# An antibody Fv against a putative zinc ribbon-like protein

A tryptophan on a helix marks this site on a putative RNA-binding Zn ribbon-like protein from Oceanospirillales. Glutamates lie further along the same helix, with a glycine-rich loop and a cysteine-bearing loop nearby. All structures and binding outcomes here were computed, and none was measured in an experiment.

Target sequence: MDTPTDAPPASLFVGNNLALDFINTCYGTGEEAQEVFTDDARVLEWLKAAEVVSPSVEIAPEGLMTRAQALRSCAWTALEAAQEGKPAEVSLINEMLAQGQPARSLVWNDEAVAFELEQHRPHHDASGLLAPIAEALVALLTSEQFVYVKQCEAHDCVLLFLDQTKSHRRRWCNMATCGNRMKVAAFRARKKGT

Starting Fv: VH: QVQLQESGPGLVKPSQTLSLSCTVSGGSITSSLYSWSWIRQYPGKGLEWIGYIQFTGRTFYNPSLKSRITISQHTSENQFSLKLNSVTVADTAVYYCARGLNYFRASAAFGIWGQGTMVTVSS VL: QSVLTQPPSASGSPGQSVTISCTGTSSDIGKYNYVSWYQHHPGKAPKLIISEKSGRPSGVPDRFSGSKSGNTASLTVSGLQAEDEAEYYCSSKADYRTIVFGGGTKLTVL

Predicted starting complex, target first:
């Protein structure tokens, strides 16, 4: 590899779970550690890529990056504690749930000829944008499937995934995506020598 | 390059509070990638992890010391600090600050260390 | 507090290989993949020389290698040189964000 520009870190969607994909926005080890959330706009882009925020939202509220990074740290701590059967400090998750509750209304859909539940989350602040992530975290942490959350066993990979295979013996994350990251790192090492 | 520098008194009397600072240069203490640790070494003994602070201000302490420890961040000075209460001669050691990865289970890899400061506890 | 056991000393002649062990439990080395090794020369800062998840940092000679089996991690120093004379420490993550170190091994180059 010889890259005259520093490309932004790739967003990795290999966890088979929205909450794990959110946690995986910080990955790598040592000098190869990567932060996907480098500013407010990058967080908004990720939330759109995760399909939890409308593509029509164009402006990231101030402080979104800081709140997203803090929520990710809280999520990782809660996940690790739950795997050890211990409690964790989760007040930030609860704060996001409370502050980001959707407004709900019953509306008539003329095309469907039916009533529908309309939900609207505010997108003018970080709590509204991050509330779907907080909900995904609660769903994961309280799910019977939580026991199948695993860390990739590959050398120098720290990604988390939910093992949904029938055998529940999967040891590695999505190798196509994790493999591409490993191939890029190996290519850079050969070209640079350091 | 990121560099860490410890500072504080070299001599502290028994029962007082040991206070140390670590100044970070060439990087930011608020970086989401890293956690910031205090580690100490007695002459002729091994290293002992004291605790770390995350970029959010959240702390984790060695259980054997946690009742006496406070680690704080001082973001405007790009510093983090250690206070160790009620010191005894047993707290005489070289104290290091160090940087580790904040996320995942990688926090035990301390890639950057300060030079260390000797603290002697005596009357 | 030291949970990890290292031999207190090791020695070898220039050009030989030495392996330093670090033995823990199923609550640290056996559970987590976060063993790291540090070289410490007197009067200098400790230096990370290898870690399980990120390998050998830039500038560390490839004659330093690490391995792990069960609850025991090993550091191998091949092609011993005089400057390798130092104290060597292992570390690992232990339960719930606790970090533990070994007691250290003084490596003497004969």
């Amino acid at each position: 590899m010889d890259t005259p520009t520093d490309a932004p870190p790739a967003s990795l969607f290999v966890g088979n779970n929205l909450a794990l994909d959110f946690i995986n926005t910080c990955y790598g080890t040592g000098e190869e550690a990567q932060e996907v959330f480098t500013d407010d706009a990058r967080v908004l882009e990720w939330l759109k890529a995760a399909e939890v925020v409308s593509p029509s939202v164009e402006i990231a509220p101030e402080g979104l990056m800081t709140r997203a990074q803090a929520l990710r740290s809280c999520a990782w701590t809660a996940l690790e504690a739950a795997q050890e059967g211990k409690p964790a400090e989760v007040s930030l998750i609860n704060e996001m749930l409370a502050q980001g509750q959707p407004a709900r209304s019953l509306v008539w859909n003329d095309e469907a000829v039916a009533f529908e539940l309309e939900q609207h989350r505010p997108h003018h602040d970080a709590s509204g944008l991050l509330a779907p992530i907080a909900e995904a975290l609660v769903a994961l942490l309280t799910s019977e499937q939580f026991v199948y959350v695993k860390q990739c066993e590959a050398h120098d990979c720290v990604l988390l995934f939910l093992d949904q295979t029938k055998s529940h013996r999967r040891r590695w994350c999505n190798m196509a995506t994790c493999g591409n990251r490993m191939k890029v790192a190996a290519f850079r090492a050969r070209k640079k020598g350091t | 390059q990121v560099q860490l520098q410890e500072s504080g008194p070299g001599l502290v009397k028994p029962s007082q509070t040991l206070s140390l600072s670590c100044t970070v240069s060439g990087g930011s203490i608020t970086s989401s990638l890293y956690s910031w640790s205090w580690i100490r070494q007695y002459p002729g003994k091994g290293l002992e992890w004291i605790g770390y602070i995350q970029f959010t201000g959240r702390t984790f302490y060695n259980p054997s010391l946690k009742s006496r420890i406070t680690i704080s961040q001082h973001t405007s000075e790009n510093q983090f600090s250690l206070k160790l209460n009620s010191v005894t001669v047993a707290d005489t050691a070289v104290y290091y600050c160090a940087r580790g990865l904040n996320y995942f289970r990688a926090s035990a890899a301390f890639g950057i260390w300060g030079q260390g400061t000797m603290v002697t506890v005596s009357s | 507090q030291s949970v990890l056991t290292q031999p207190p000393s090791a020695s070898g002649s220039p050009g030989q290989s030495v392996t330093i062990s670090c033995t823990g439990t199923s609550s640290d080395i056996g559970k987590y993949n976060y063993v790291s090794w540090y070289q410490h020369h007197p009067g200098k800062a400790p230096k990370l020389i290898i870690s399980e998840k990120s390998g050998r940092p830039s500038g560390v000679p490839d004659r330093f290698s690490g391995s792990k089996s069960g609850n025991t991690a090993s550091l191998t120093v091949s092609g011993l040189q005089a400057e390798d004379e130092a104290e060597y420490y292992c570390s690992s993550k232990a339960d719930y964000r606790t970090i533990v170190f070994g007691g250290g091994t003084k490596l003497t180059v004969l």

Residues are numbered sequentially along each chain, not by an antibody scheme, and heavy and light denote the binder's chains. Each round was compared with the parent sequence, the best design up to that point.

## Loop contacts and the CDR-H3 tip

Round 1 tried light Lys53Ile, and predicted affinity decreased sharply. This CDR-L2 lysine had hydrogen-bonded to the backbone of target Ala154 and Cys157, while its own backbone bonded to target Thr29. The variant could not be placed reliably. Isoleucine has no side-chain donor, which probably left the cysteine-bearing loop without a partner.

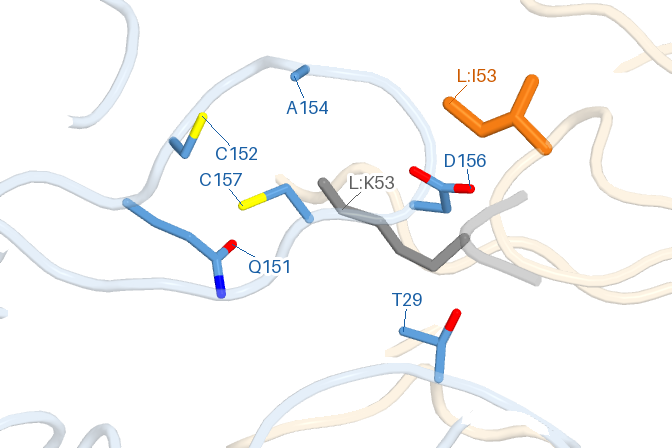
Light Lys53Ile, overlaid on the earlier pose near target Thr29, Ala154 and Cys157, with the old side chain gray, the new one orange and target residues blue. Throughout, dashed lines are the polar contacts of just the one model drawn; some don't hold up in repeat predictions, and the text doesn't count them.

In round 2, heavy Leu33Phe made the modelled interface deteriorate badly. The CDR-H1 leucine had rested against target Ala33 and Glu35, whereas the phenylalanine variant had no dependable binding mode. A rigid ring may have been too bulky against this loop.

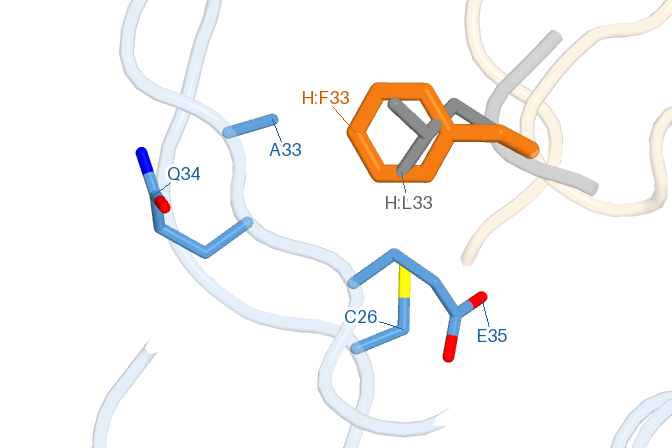
Heavy Leu33Phe beside target Ala33, Gln34 and Glu35.

Round 3, heavy Asn102Pro + Ala106Arg, was strongly disfavored by the calculation. In CDR-H3, the asparagine had only grazed target Ser73, and the alanine had no persistent contact. The variant's placement was uncertain, and the round could not separate the effect of a stiffer backbone from that of a large charged side chain.

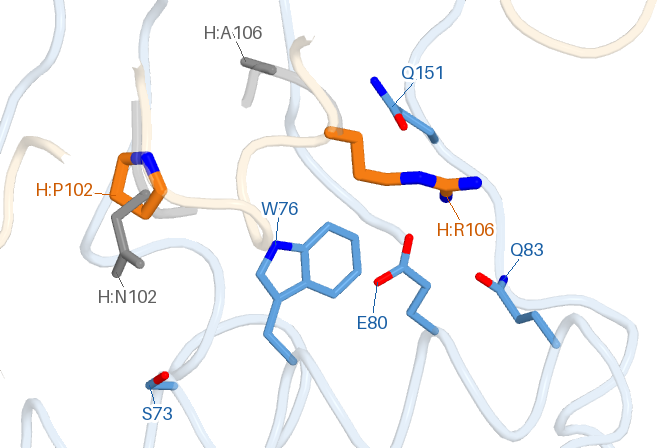
Heavy Asn102Pro + Ala106Arg near target Ser73, Trp76 and Glu80.

Heavy Leu101Gly, in round 4, left computed binding about level. The leucine's contact with target Thr29 vanished, as did hydrogen bonds from heavy Ser32 to target Gln69 and heavy Tyr103 to the target Gly28 backbone. Light Arg97 gained packing against target Thr77. The leucine seemed dispensable, but the edit was not kept.

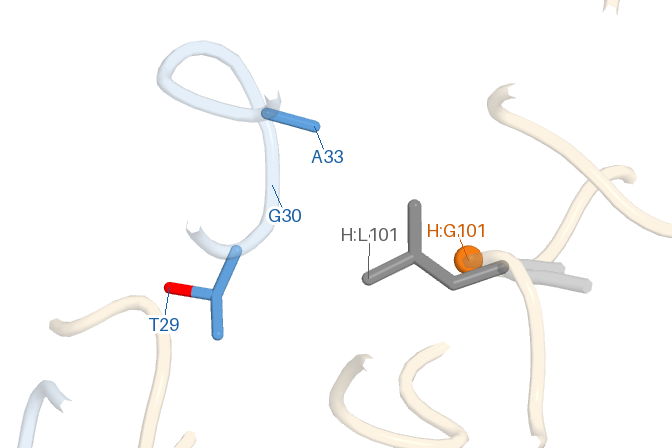
Heavy Leu101Gly with target Thr29, Gly30 and Ala33.

With heavy Phe104Arg in round 5, computed binding went down steeply. The phenylalanine had lain against target Trp76, and no convincing complex emerged without it. Arginine can stack on tryptophan, but a charge at this position probably suited the largely hydrophobic surroundings poorly.

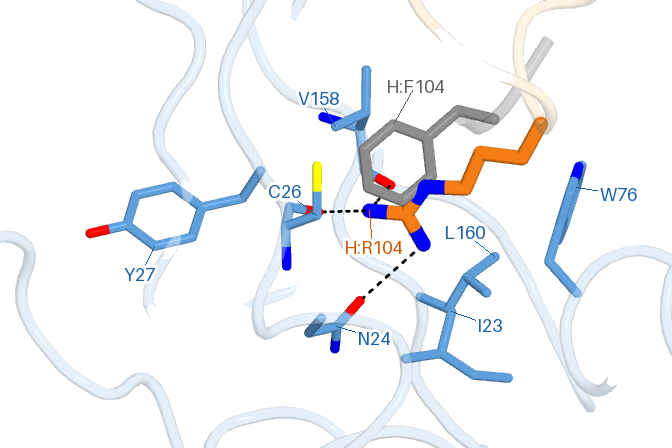
Heavy Phe104Arg among target Ile23, Trp76, Val158 and Leu160.

## CDR-H2 and CDR-L2

Round 6 combined heavy Thr56Asp + light Lys53Arg, and the modelled interface improved. The threonine had packed against target Ala70, while the aspartate only brushed Ala70 and Ser73. The arginine kept the hydrogen bond to the target Ala154 backbone but lost those to Thr29 and Cys157. These contacts did not explain the gain, and neither edit could be credited alone. Both entered the parent sequence.

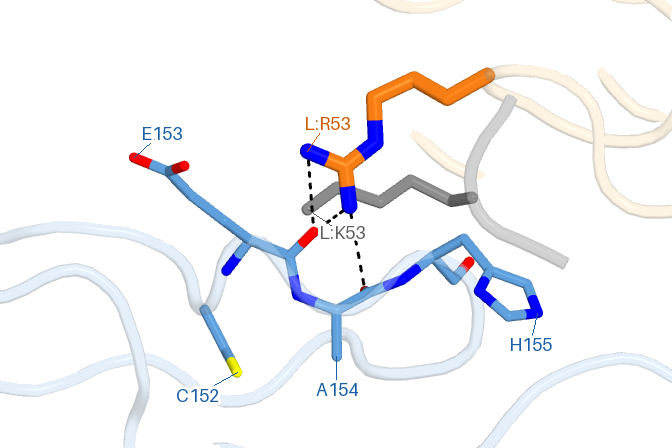
Light Lys53Arg near target Glu153, Ala154 and His155, with the old binder overlaid on the new pose.

Predicted affinity fell far below the new parent's in round 7, with light Arg53Pro + Gly55Asn. The arginine had bonded to the target Ala154 backbone, the glycine had made no lasting contact, and the variant found no reliable pose. Proline removes hydrogen-bond donors and constrains the backbone, though replacing the glycine could also have strained CDR-L2.

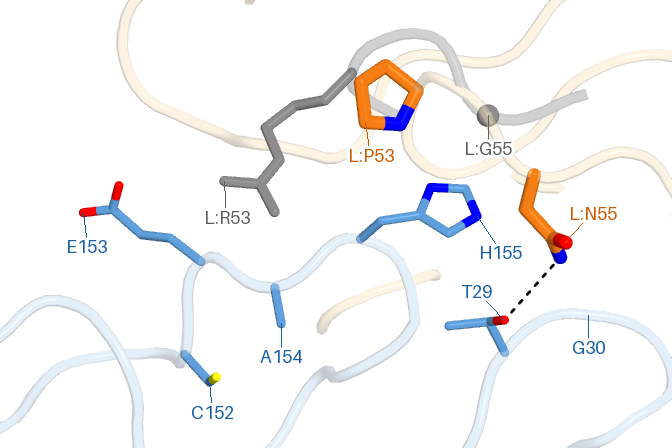
Light Arg53Pro + Gly55Asn near target Thr29, Gly30 and Ala154.

Round 8 tested heavy Leu101Lys + light Arg53Pro, which the calculation also strongly disfavored. The edits replaced a leucine touching target Thr29 and the arginine bonded to target Ala154, and the complex could not be modelled with confidence. The proline shared with round 7 was the natural suspect, although it was never tested alone.

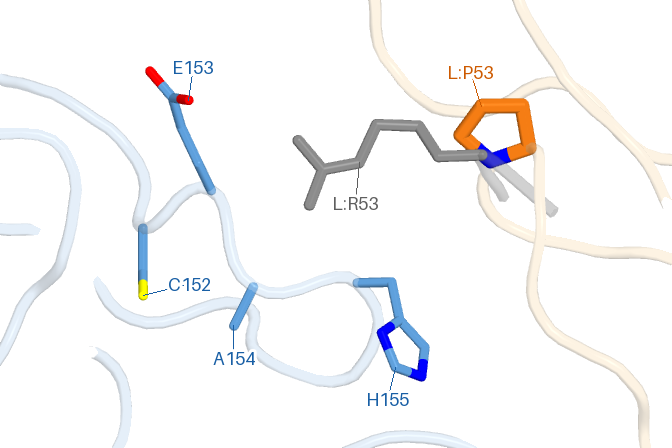
Light Arg53Pro, overlaid on the earlier pose beside target Cys152, Ala154 and His155.

## CDR-H3 and the basic light-chain residues

In round 9, heavy Asn102Pro alone left predicted affinity essentially unchanged. A faint contact with target Trp76 gave way to a faint one with target Ala33. Heavy Phe104 gained contacts with target Cys26 and Trp76 but left Leu160, heavy Arg105 settled against target Trp76, and heavy Leu101 left target Thr29. The loop apparently accommodated proline, but the parent sequence stayed as it was.

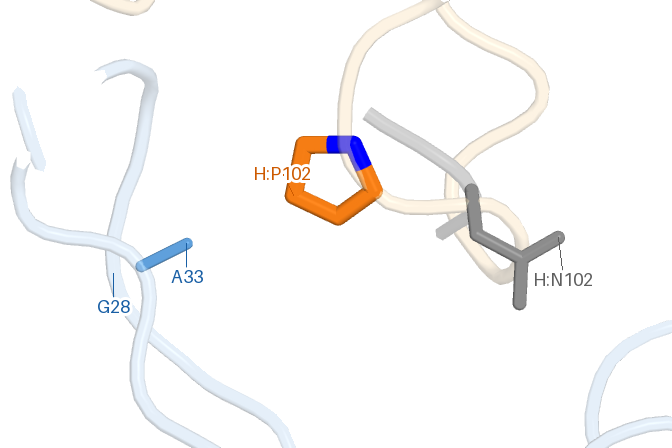
Heavy Asn102Pro next to target Gly28 and Ala33.

Computed binding went down in round 10, with light Arg53Lys + Lys93His. The restored lysine bonded to the backbone of target Cys152, Ala154 and Cys157, where arginine had reached only Ala154. In CDR-L3, however, histidine lost the salt bridge that Lys93 had made with target Glu80. Being shorter and mostly neutral, histidine plausibly caused the decline, though the reversion may have contributed.

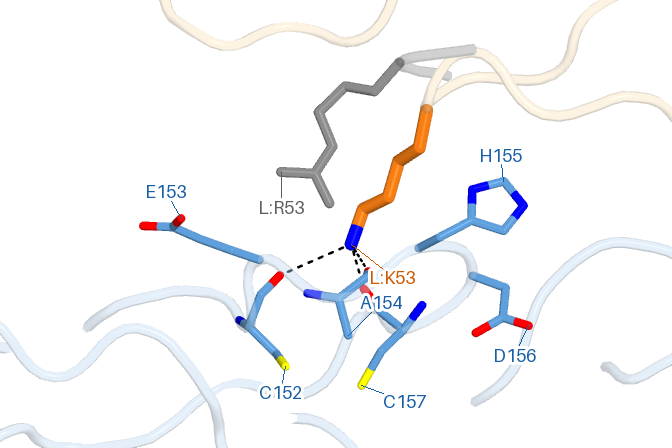
Light Arg53Lys with target Cys152, Ala154 and Cys157.

Round 11 repeated heavy Leu101Gly, and predicted affinity increased. The contact with target Thr29 disappeared again, and light Arg53 lost its bond to the target Ala154 backbone, so contacts did not account for the gain. Glycine may have let CDR-H3 settle more easily, a benefit not seen before the round 6 edits. It was carried forward.

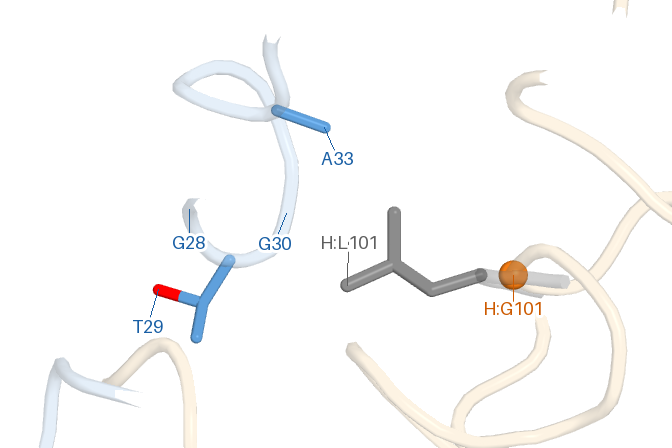
Heavy Leu101Gly beside target Gly28, Thr29 and Gly30.

The modelled interface deteriorated greatly with heavy Ala106Arg in round 12. Alanine had sat lightly against target Gly28, Thr29 and Val158, while arginine found no stable partner. The space probably suited only a small side chain. Together with round 9, this suggested that the arginine had also driven the loss in round 3.

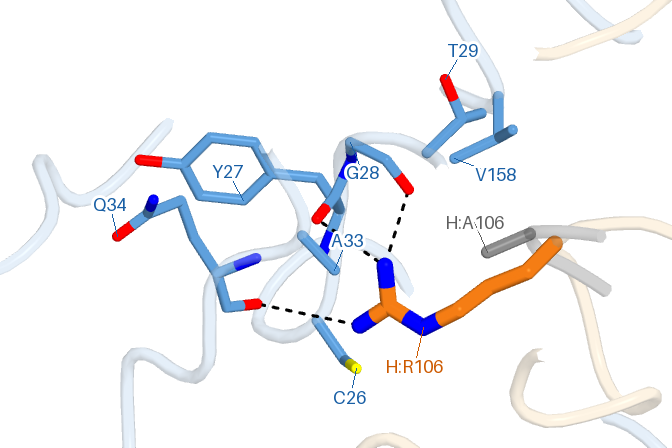
Heavy Ala106Arg near target Gly28, Thr29 and Val158.

## The helix face and the glycine-rich loop

Round 13, heavy Phe55Val, brought a large decrease in predicted affinity. The CDR-H2 ring had covered target Gln69 and Ser73, a turn apart on the helix, and valine was apparently too short to reach them. At target Glu84, light Lys31 gained a salt bridge while light Tyr96 lost a backbone hydrogen bond.

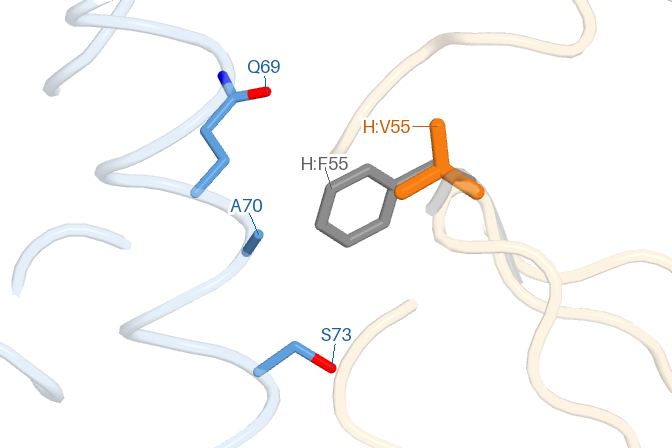
Heavy Phe55Val facing target Gln69, Ala70 and Ser73.

In round 14, heavy Leu33Ile + Asp56Thr sent computed binding far down. Leucine had spanned target Ala33, Gln34 and Glu35, but isoleucine touched only Glu35. The aspartate, by now hydrogen-bonded to target Ser73, gave way to threonine packing against Ala70, and heavy Phe55 also lost Ser73. New contacts elsewhere, including a salt bridge from heavy Arg99 to target Glu31, did not compensate. Either edit could have been responsible.

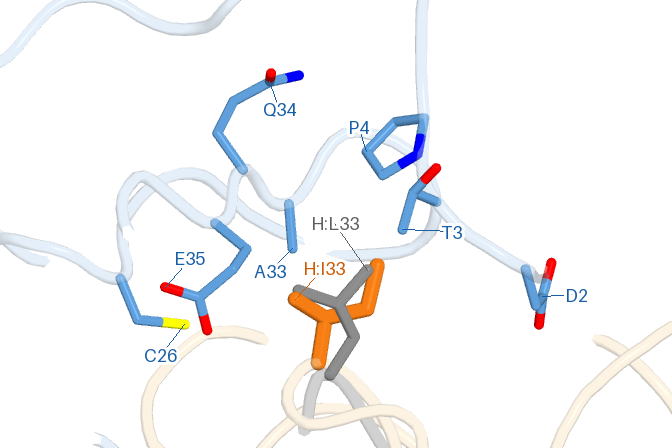
Heavy Leu33Ile against target Ala33, Gln34 and Glu35.

Heavy Ser35Tyr + Asn102Pro was favored by the calculation in round 15. Heavy position 35 made no steady contact with either side chain. Where asparagine had skimmed target Cys26, proline nestled against target Gly30 and Ala33. Heavy Arg58 gained a bond to the target Glu89 backbone, heavy Tyr103 met target Cys26, and light Tyr96 met target Ala81. Because proline alone had been neutral in an earlier parent, it may have needed the tyrosine or heavy Gly101. Both edits were kept.

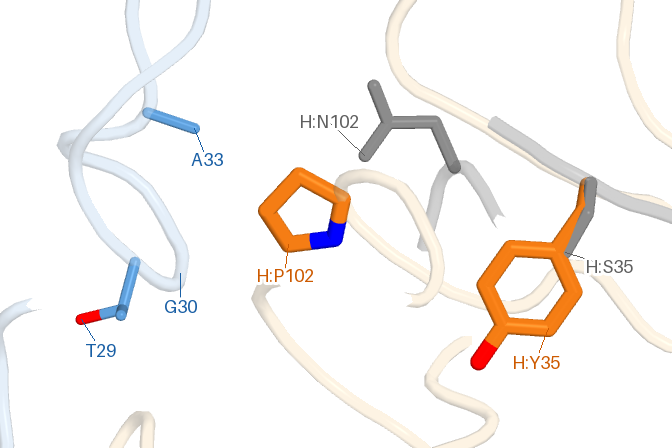
Heavy Ser35Tyr + Asn102Pro near target Thr29, Gly30 and Ala33, with the old binder overlaid on the new pose.

Round 16 tried heavy Pro102Val, and the modelled interface deteriorated. Valine touched the same target residues, Gly30 and Ala33, so contacts did not explain the loss. In this parent, proline's restraint of the backbone probably mattered beyond its packing.

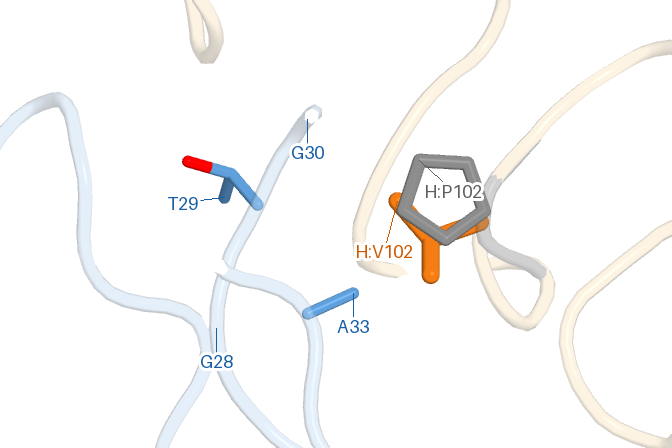
Heavy Pro102Val against target Gly30 and Ala33.

With heavy Asp56Gly + Phe60Tyr in round 17, predicted affinity decreased sharply. Glycine gave up the hydrogen bond to target Ser73, while tyrosine, like phenylalanine, only grazed target Thr77. Heavy Arg58 lost its packing on target Cys74 and both its salt bridge and backbone bond to target Glu89. The aspartate may have helped position that arginine, though the tyrosine could not be cleared.

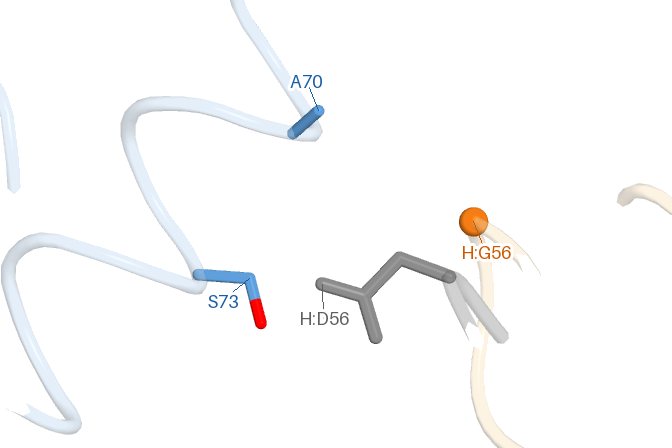
Heavy Asp56Gly beside target Ala70 and Ser73.

## The whole interface

The best design came from round 15 and carried heavy Ser35Tyr + Thr56Asp + Leu101Gly + Asn102Pro + light Lys53Arg. Its interface was modelled with confidence, and its predicted binding was far better than that of the starting Fv.

Final Fv: VH: QVQLQESGPGLVKPSQTLSLSCTVSGGSITSSLYYWSWIRQYPGKGLEWIGYIQFDGRTFYNPSLKSRITISQHTSENQFSLKLNSVTVADTAVYYCARGGPYFRASAAFGIWGQGTMVTVSS VL: QSVLTQPPSASGSPGQSVTISCTGTSSDIGKYNYVSWYQHHPGKAPKLIISERSGRPSGVPDRFSGSKSGNTASLTVSGLQAEDEAEYYCSSKADYRTIVFGGGTKLTVL

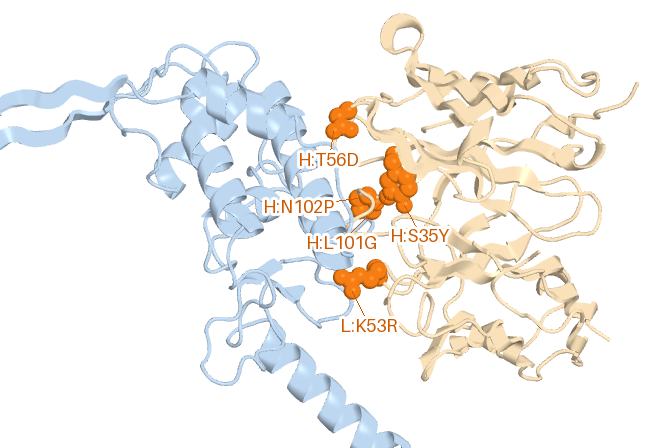
The final complex, with the target pale blue, the binder pale orange and side chains that differ from the start as orange spheres.

Along the target helix, the predictions favor an aromatic ring at heavy 55 over Gln69 and Ser73, aspartate at heavy 56 bonding to Ser73, and heavy Arg58 reaching Cys74 and the nearby Glu89. The helix glutamates were met by basic and polar groups: light Lys93 and Arg97 at Glu80, and light Lys31 and Tyr32 at Glu84. Light Asp95 remained close to target Glu84, a possible repulsion that was never tested.

Against the target loops, the predictions favor a long, basic donor at light 53 and compact CDR-H3 residues: glycine at heavy 101, proline at 102 and alanine at 106. Heavy Tyr103 lay against target Cys26 and Tyr27. In the final model, heavy Arg105 rather than Phe104 packed against target Trp76, and it also bonded to Asn24 and the neighboring target backbone.

The calculations argue against isoleucine at light 53, arginine at heavy 104 or 106, phenylalanine at heavy 33, and valine at heavy 55 or 102. Less certainly, because they came in pairs, they also disfavor proline at light 53, histidine at light 93, isoleucine at heavy 33 and removal of heavy Asp56.